Q: The target is a thioredoxin domain-containing protein from a viral metagenome, possibly just one domain of it.

Target sequence: MPALPLLTELRDRAHFAEVLQKNPGLFIVKFGAEWCGPCKKIEGLVHEWFEQTNEKVQCAVIDVDEAFDVYAFLKSKKMVNGIPAILCYEKGNINYVPNDVVIGADPEQVGAFFTRCLSKVM

Starting binder: GERIYSRAEARRLAVRFSRALFRRHGARLSPRDERILDRNLDRILERRPELTEAEIRDLFEILYYGFQPRVSPEPASEEEFEELFDEVMQ

Predicted starting complex, target first:
Amino acid sequence: MPALPLLTELRDRAHFAEVLQKNPGLFIVKFGAEWCGPCKKIEGLVHEWFEQTNEKVQCAVIDVDEAFDVYAFLKSKKMVNGIPAILCYEKGNINYVPNDVVIGADPEQVGAFFTRCLSKVM
Amino acid sequence: GERIYSRAEARRLAVRFSRALFRRHGARLSPRDERILDRNLDRILERRPELTEAEIRDLFEILYYGFQPRVSPEPASEEEFEELFDEVMQ
């Protein structure tokens, strides 16, 4: 289990802003959906990476069907262009522009993303 | 002058917009799609007792980018959004 409880909800942009304000070191959020085949392919890999995080990392797994306000906003700002998408926000970044992102289900790219992000706090 | 919309008016327009989007792509909101719409509208409108036209546009953008991938393999487009926005607000 990740050191901090996994977030499964981002109600709206105000809540997203609160999460960024309370960022303990890194906020790493994965956007996906049950209808998304590629999302299922990396589900286990991402879970394993989340389990390796310490108390400086807040992880989130968000179903886009339950998070229109946040996901559609990020998509309209071209921060994401599909799912699965995993974004990393560093502590102090209170802007919607992530410090790092990986889009798609390529295991090597996902692994490289986590390696880059977690090196900043681990 | 810019009109102010009640939460109830905004919800009605949002439903009309979503149905227009699906219809443009030869589809209809399934019962599951309607539940998704309702839950998201509840969250989005919870803290907005009134909306300006700019806030209605923001609401429609949310719905467009949220639903468009479910109805079309093509990328979302600003042109399609503007056409749908004009259709609903005219």

A: All structures and outcomes here are computed by a structural model, so they are plausible but untested.

Q: What do R43E and Y65R do to the binder?

A: Binder Arg43, in helix 2, lies against the target's loop residue Glu66, forming a salt bridge and a backbone hydrogen bond. Tyr65, in binder helix 3, rests on the target's helical Ala72, Lys75 and Ser76. The variant is far less likely to bind, by the model, and has no reliable placement. Both edits could bring like charges together, facing Glu66 and Lys75.

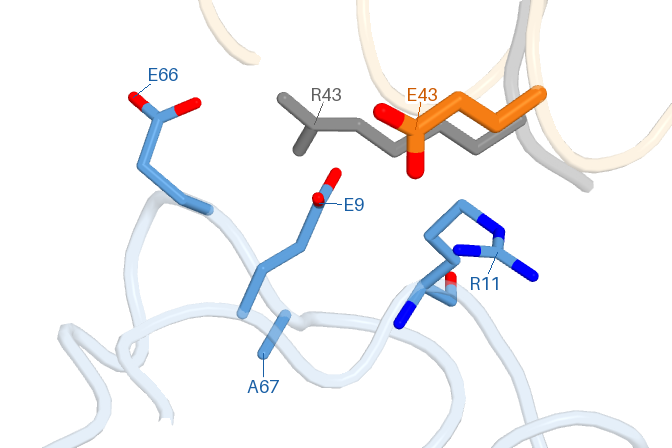
R43E, overlaid on the incumbent's pose near target Glu9, Arg11 and Glu66, with the old side chain gray, the new orange and target residues blue. These views use one predicted model apiece and draw its polar contacts as dashes; only those that persist from model to model count as bonds in the text.

Q: What about I62E with F67L?

A: Both sit in binder helix 3. Ile62 touches target Phe68, Asp69 and Ala72, and Phe67 also meets Phe68. Binding is predicted to weaken sharply, leaving the docking uncertain. Glutamate may be repelled by Asp69, while leucine offers Phe68 no aromatic partner.

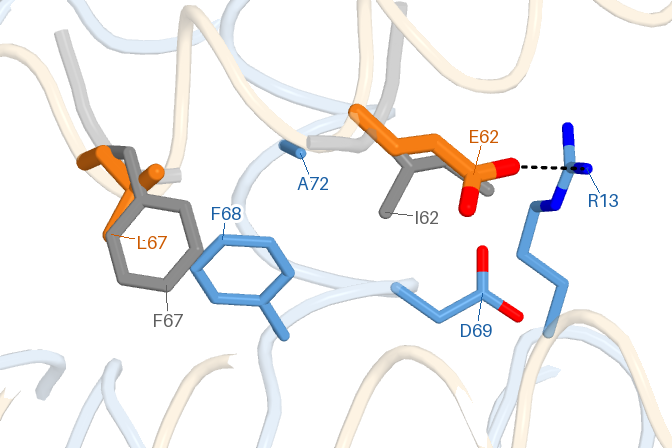
I62E and F67L beside target Phe68, Asp69 and Ala72.

Q: How do R70E and E78R fare?

A: Binder Arg70, in helix 3, pairs with Asp65 on a target loop; Glu78, in helix 4, has no lasting contact. The model makes this variant much less likely to bind and cannot place it reliably. Turning attraction to Asp65 into repulsion is the likelier cause, though the edits are not separated.

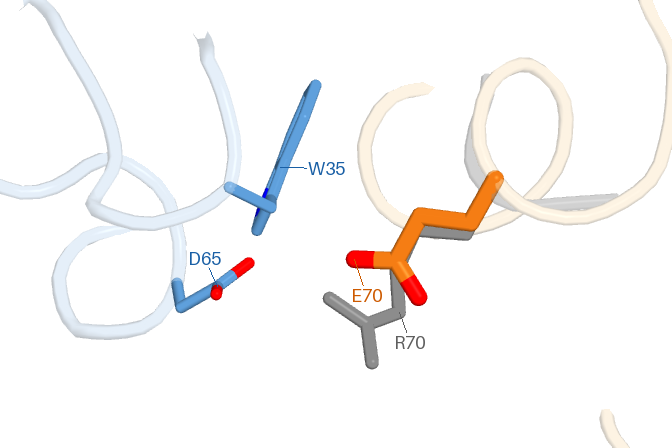
R70E, overlaid on the incumbent's pose near target Trp35 and Asp65.

Q: And R43L with F67Y?

A: These replace the binder arginine holding target Glu66 and the ring against target Phe68. Predicted binding weakens, and no clear arrangement emerges. Leucine can supply neither a salt bridge nor a side-chain hydrogen bond, and tyrosine's hydroxyl may suit a nonpolar contact poorly.

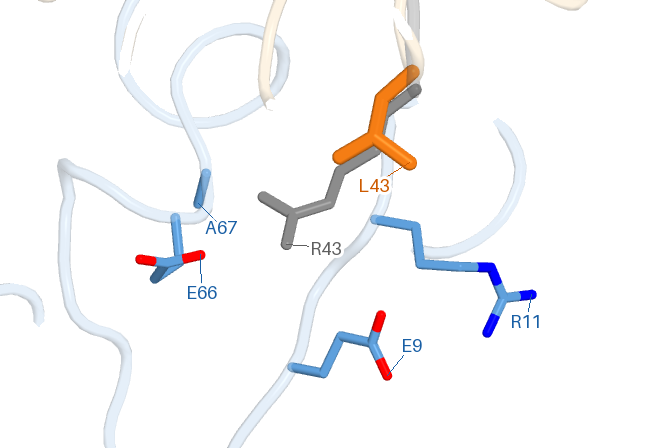
R43L near target Glu9, Arg11, Glu66 and Ala67.

Q: What happens with D58N and I62Y?

A: Asp58, in binder helix 3, forms a salt bridge with the target's helical Arg13, one turn from Ile62 and its contact with target Phe68. By the model, binding becomes less likely, with the orientation unresolved. Asparagine keeps aspartate's shape without its charge, and tyrosine may be too bulky for position 62.

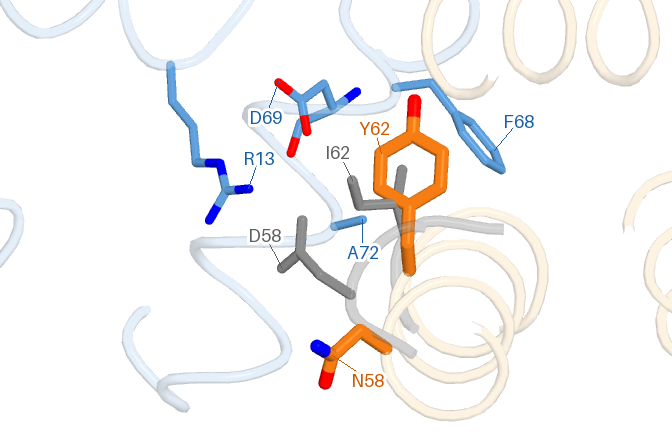
D58N and I62Y near target Arg13, Phe68, Asp69 and Ala72.

Q: What of N40T and I44L?

A: In binder helix 2, Asn40 hydrogen-bonds to the backbone of target Asp65 and Phe68 and leans on Phe68, while Ile44 touches target Asp69. The pair is predicted to weaken binding, and yields no dependable complex. Threonine may be too short to reach those backbone groups, though leucine's different branching could also matter.

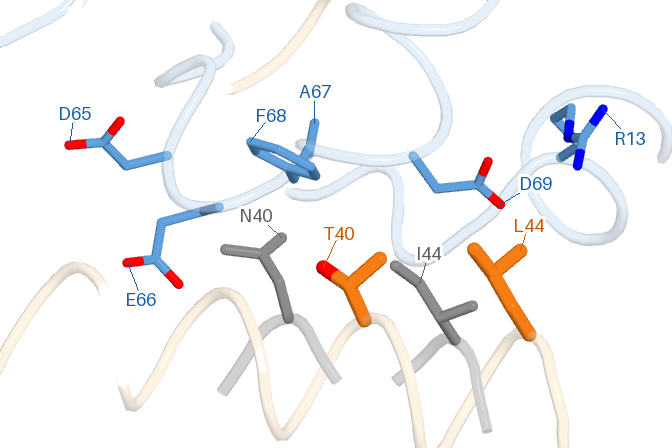
N40T and I44L beside target Asp65, Phe68 and Asp69.

Q: How does R43K go with I62H?

A: Again the binder's contacts with target Glu66 and with the Phe68 patch are involved. This variant is far less likely to bind, by the model, and its position is unsettled. Lysine keeps the charge but lacks arginine's broad hydrogen-bonding head, and histidine's ring may crowd the patch. Either could be responsible.

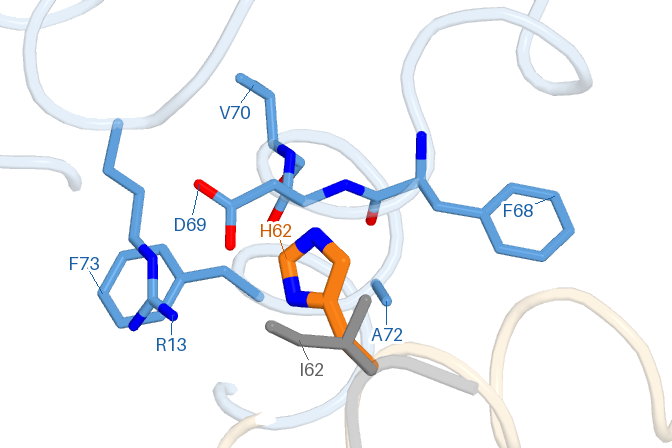
I62H, overlaid on the incumbent's pose near target Phe68, Asp69 and Ala72.

Q: And I62D with Y65Q?

A: Binder Ile62 and Tyr65 together cover the target helix from Phe68 to Ser76. Weaker binding is predicted, without a trustworthy geometry. Aspartate would put negative charge near target Asp69, and glutamine probably offers Ala72 too little nonpolar surface.

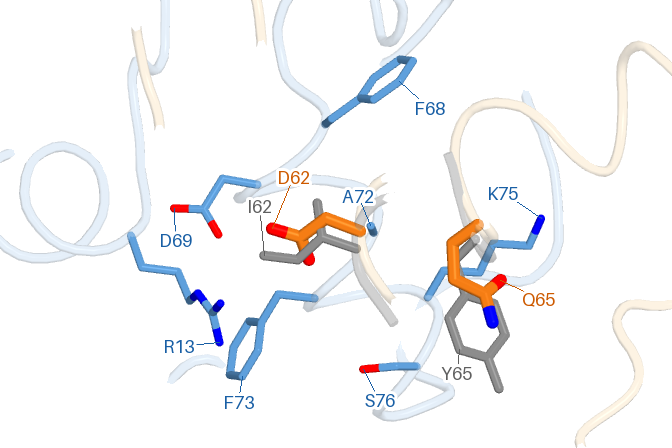
I62D and Y65Q along target Phe68, Asp69, Ala72, Lys75 and Ser76.

Q: What do S18Y and Q68F do?

A: Neither binder Ser18, in helix 1, nor Gln68, in helix 3, touches the target consistently. The variant is less likely to bind, by the model, and docks ambiguously. No lost contact explains this; the added rings might disturb the binder's own packing.

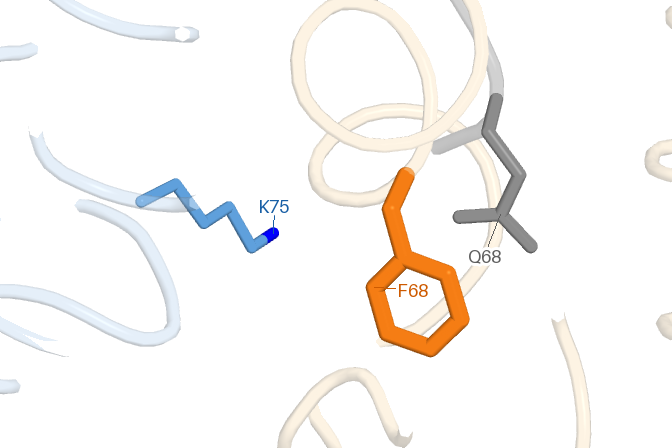
Q68F near target Lys75.

Q: What about D58Y and I62R?

A: The binder's Asp58 pairs with target Arg13, and Ile62 lies on target Phe68, Asp69 and Ala72. These edits are predicted to weaken binding, and no firm placement results. Tyrosine cannot keep the salt bridge, and a long, charged arginine probably fits position 62 poorly, even with Asp69 nearby.

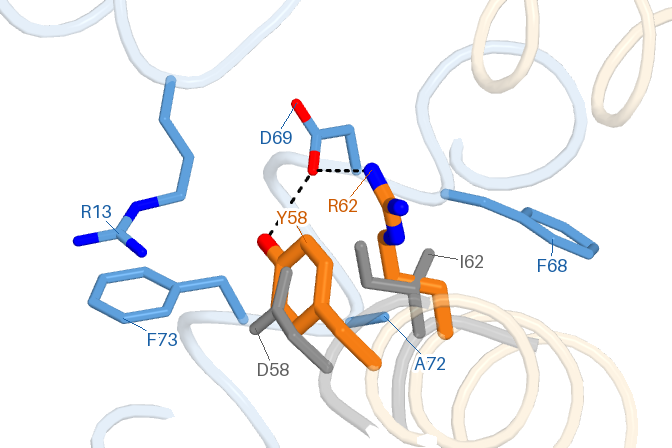
D58Y and I62R near target Arg13, Phe68, Asp69 and Ala72.

Q: How do R32H and Y65A turn out?

A: Arg32, in binder helix 2, bridges to target Asp65, while Tyr65 covers target Ala72, Lys75 and Ser76. The modelled chance of binding falls steeply, and the fit is undetermined. Histidine is shorter and mostly neutral, so it probably loses the bridge; alanine would leave much of the helical patch bare.

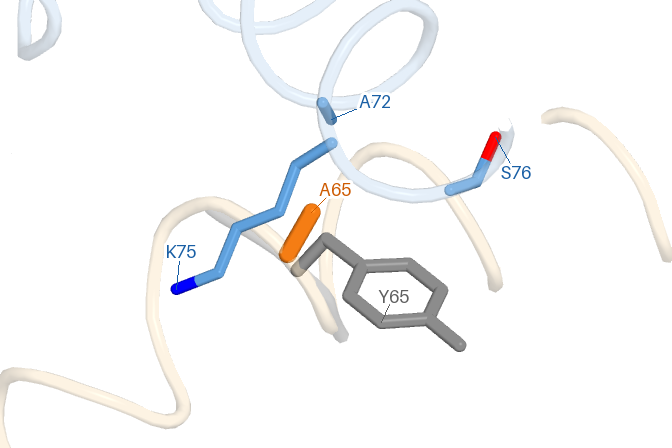
Y65A, overlaid on the incumbent's pose beside target Ala72, Lys75 and Ser76.

Q: And R39K with I44H?

A: In binder helix 2, Arg39 forms a salt bridge with target Glu66, and Ile44 meets target Asp69. Predicted binding is essentially unchanged, so the incumbent stays. Lys39 keeps the bridge and lies against Glu66, while His44 only grazes Asp69. This suggests that either positive residue serves at 39, and that close packing at 44 is dispensable.

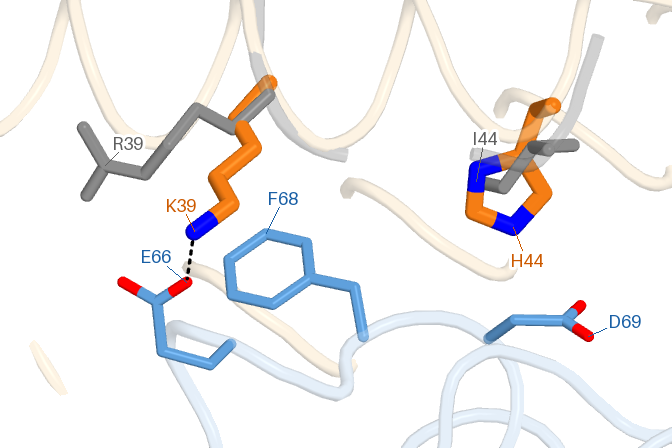
R39K and I44H near target Glu66, Phe68 and Asp69.

Q: What follows from R47H and G66W?

A: Arg47, in a binder loop, sits near the like-charged target Arg11. Gly66, in binder helix 3, just brushes target Phe68 and Ala72. By the model, the variant is less likely to bind and has no well-defined position. Tryptophan may not fit where glycine did, outweighing any relief of repulsion.

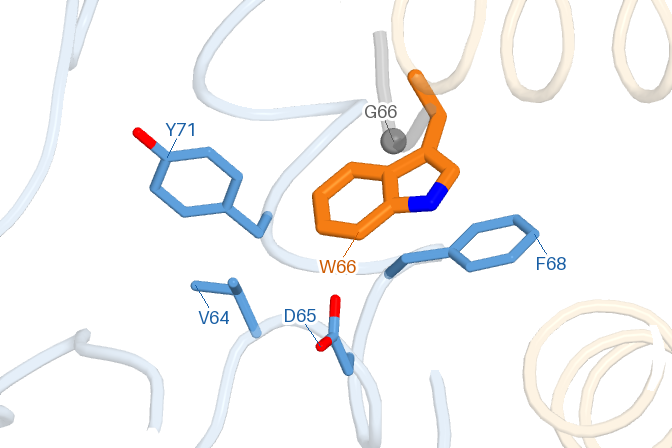
G66W near target Val64, Asp65, Phe68 and Tyr71.

Q: What about R39N and N40M?

A: Binder Arg39 pairs with target Glu66, and Asn40 bonds to the backbone of target Asp65 and Phe68. The edits are predicted to weaken binding, leaving the arrangement in doubt. Asparagine lacks the charge that lysine preserved at 39, and methionine cannot reproduce Asn40's hydrogen bonding, so both are plausible causes.

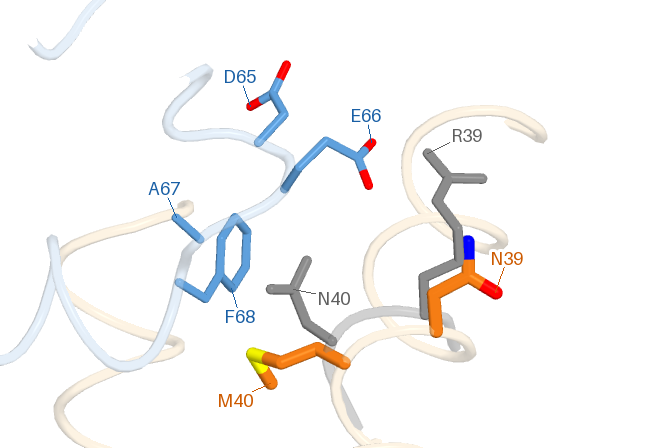
R39N and N40M, overlaid on the incumbent's pose near target Asp65, Glu66 and Phe68.

Q: How do I62T and Q68E fare?

A: Binder Ile62 touches target Phe68, Asp69 and Ala72, whereas binder Gln68 has no regular partner. This variant is more likely to bind, by the model, and becomes the incumbent, carrying both edits forward. Thr62 retains contact with Phe68, and Glu68 gains a salt bridge to target Lys75. The new bridge may explain the gain, with threonine tolerated because it is compact, uncharged and branched like isoleucine. Neither edit is tested alone.

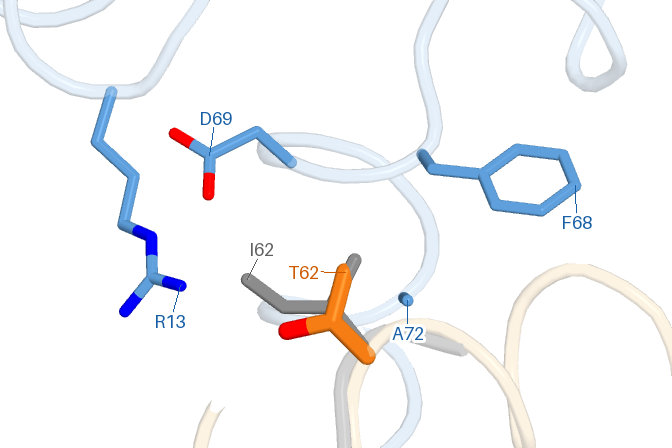
I62T beside target Arg13, Phe68, Asp69 and Ala72.

Q: What do R32Y and D58A do to this incumbent?

A: Binder Arg32 and Asp58 make salt bridges with target Asp65 and Arg13, respectively. Binding is predicted to weaken, so neither edit is kept. Tyr32 rests against Asp65 and hydrogen-bonds to it, Ala58 has no stable contact, and binder Arg70 also loses its bridge to Asp65. A neutral hydrogen bond apparently cannot make up for the lost charge pairing.

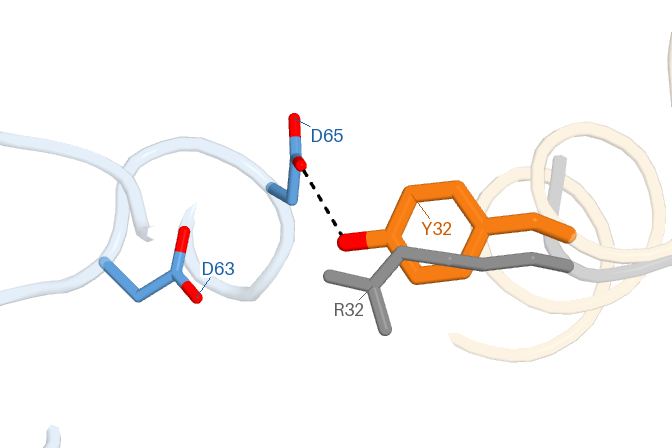
R32Y near target Asp63 and Asp65.

Q: And R28E with Y65I?

A: Arg28, in a binder loop, makes no persistent target contact, and Tyr65 lies on target Ala72, Lys75 and Ser76. The pair is predicted to strengthen binding greatly, giving a new incumbent. Glu28 also stays clear of the target, while Ile65 touches the same residues as tyrosine did. The contacts alone do not explain the gain. Isoleucine may fit the patch more snugly, or Glu28 may act indirectly through the binder's charge or fold.

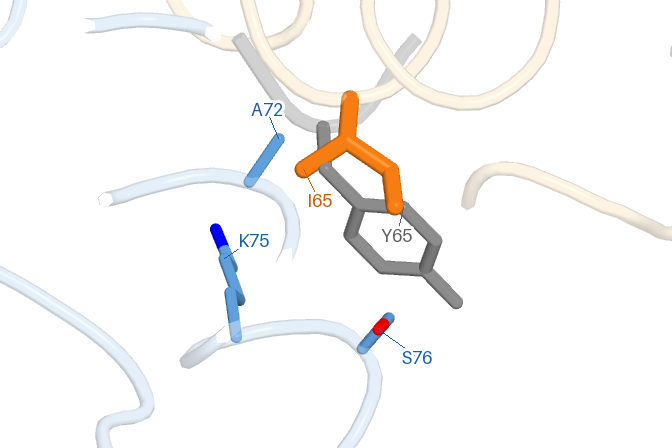
Y65I beside target Ala72, Lys75 and Ser76.

Q: Which design is best overall?

A: That last variant, carrying R28E, I62T, Y65I and Q68E. By the model, it is far more likely to bind than the start, and its interface is confidently predicted.

Final binder: GERIYSRAEARRLAVRFSRALFRRHGAELSPRDERILDRNLDRILERRPELTEAEIRDLFETLYIGFEPRVSPEPASEEEFEELFDEVMQ

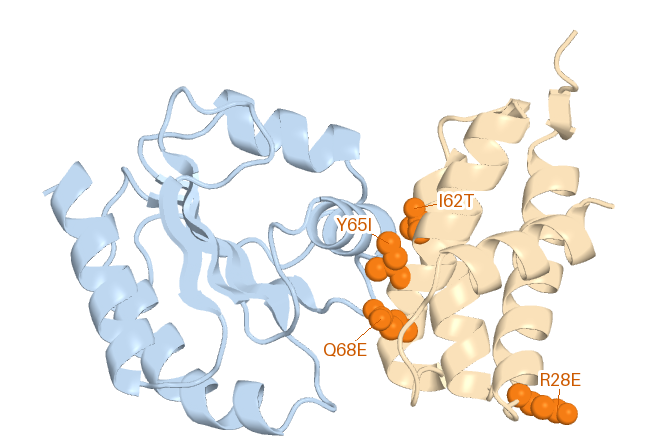
The final complex, with the target pale blue, the binder pale orange and side chains differing from the start as orange spheres.

Q: What does this target want from a binder?

A: The predictions favor a largely nonpolar center ringed by complementary charges, although paired edits leave individual contributions uncertain. Target Phe68 is surrounded by binder Ile36, Thr62, Leu63 and Phe67, with Asn40 bonding to the target backbone. Position 62 suits a compact, uncharged, branched side chain, and 65 a substantial hydrophobic one, preferably isoleucine, against target Ala72, Lys75 and Ser76.

The target's acidic loop calls for positive partners: binder Arg32 and Arg70 for Asp65, and Arg43 plus arginine or lysine at 39 for Glu66. Target Arg13 and Lys75 pair with acidic binder residues at 58 and 68. In the final model, binder Arg43 also reaches target Glu9, Glu46 pairs with target Arg11, Arg47 pairs with target Asp12, and Pro69 rests on target Trp35.

The predictions argue against neutralizing or reversing the charges facing target Asp65, Glu66 and Arg13. They also disfavor replacing binder Asn40, putting rings or charges at 62, using tiny or strongly polar side chains at 65, and adding bulk at 66.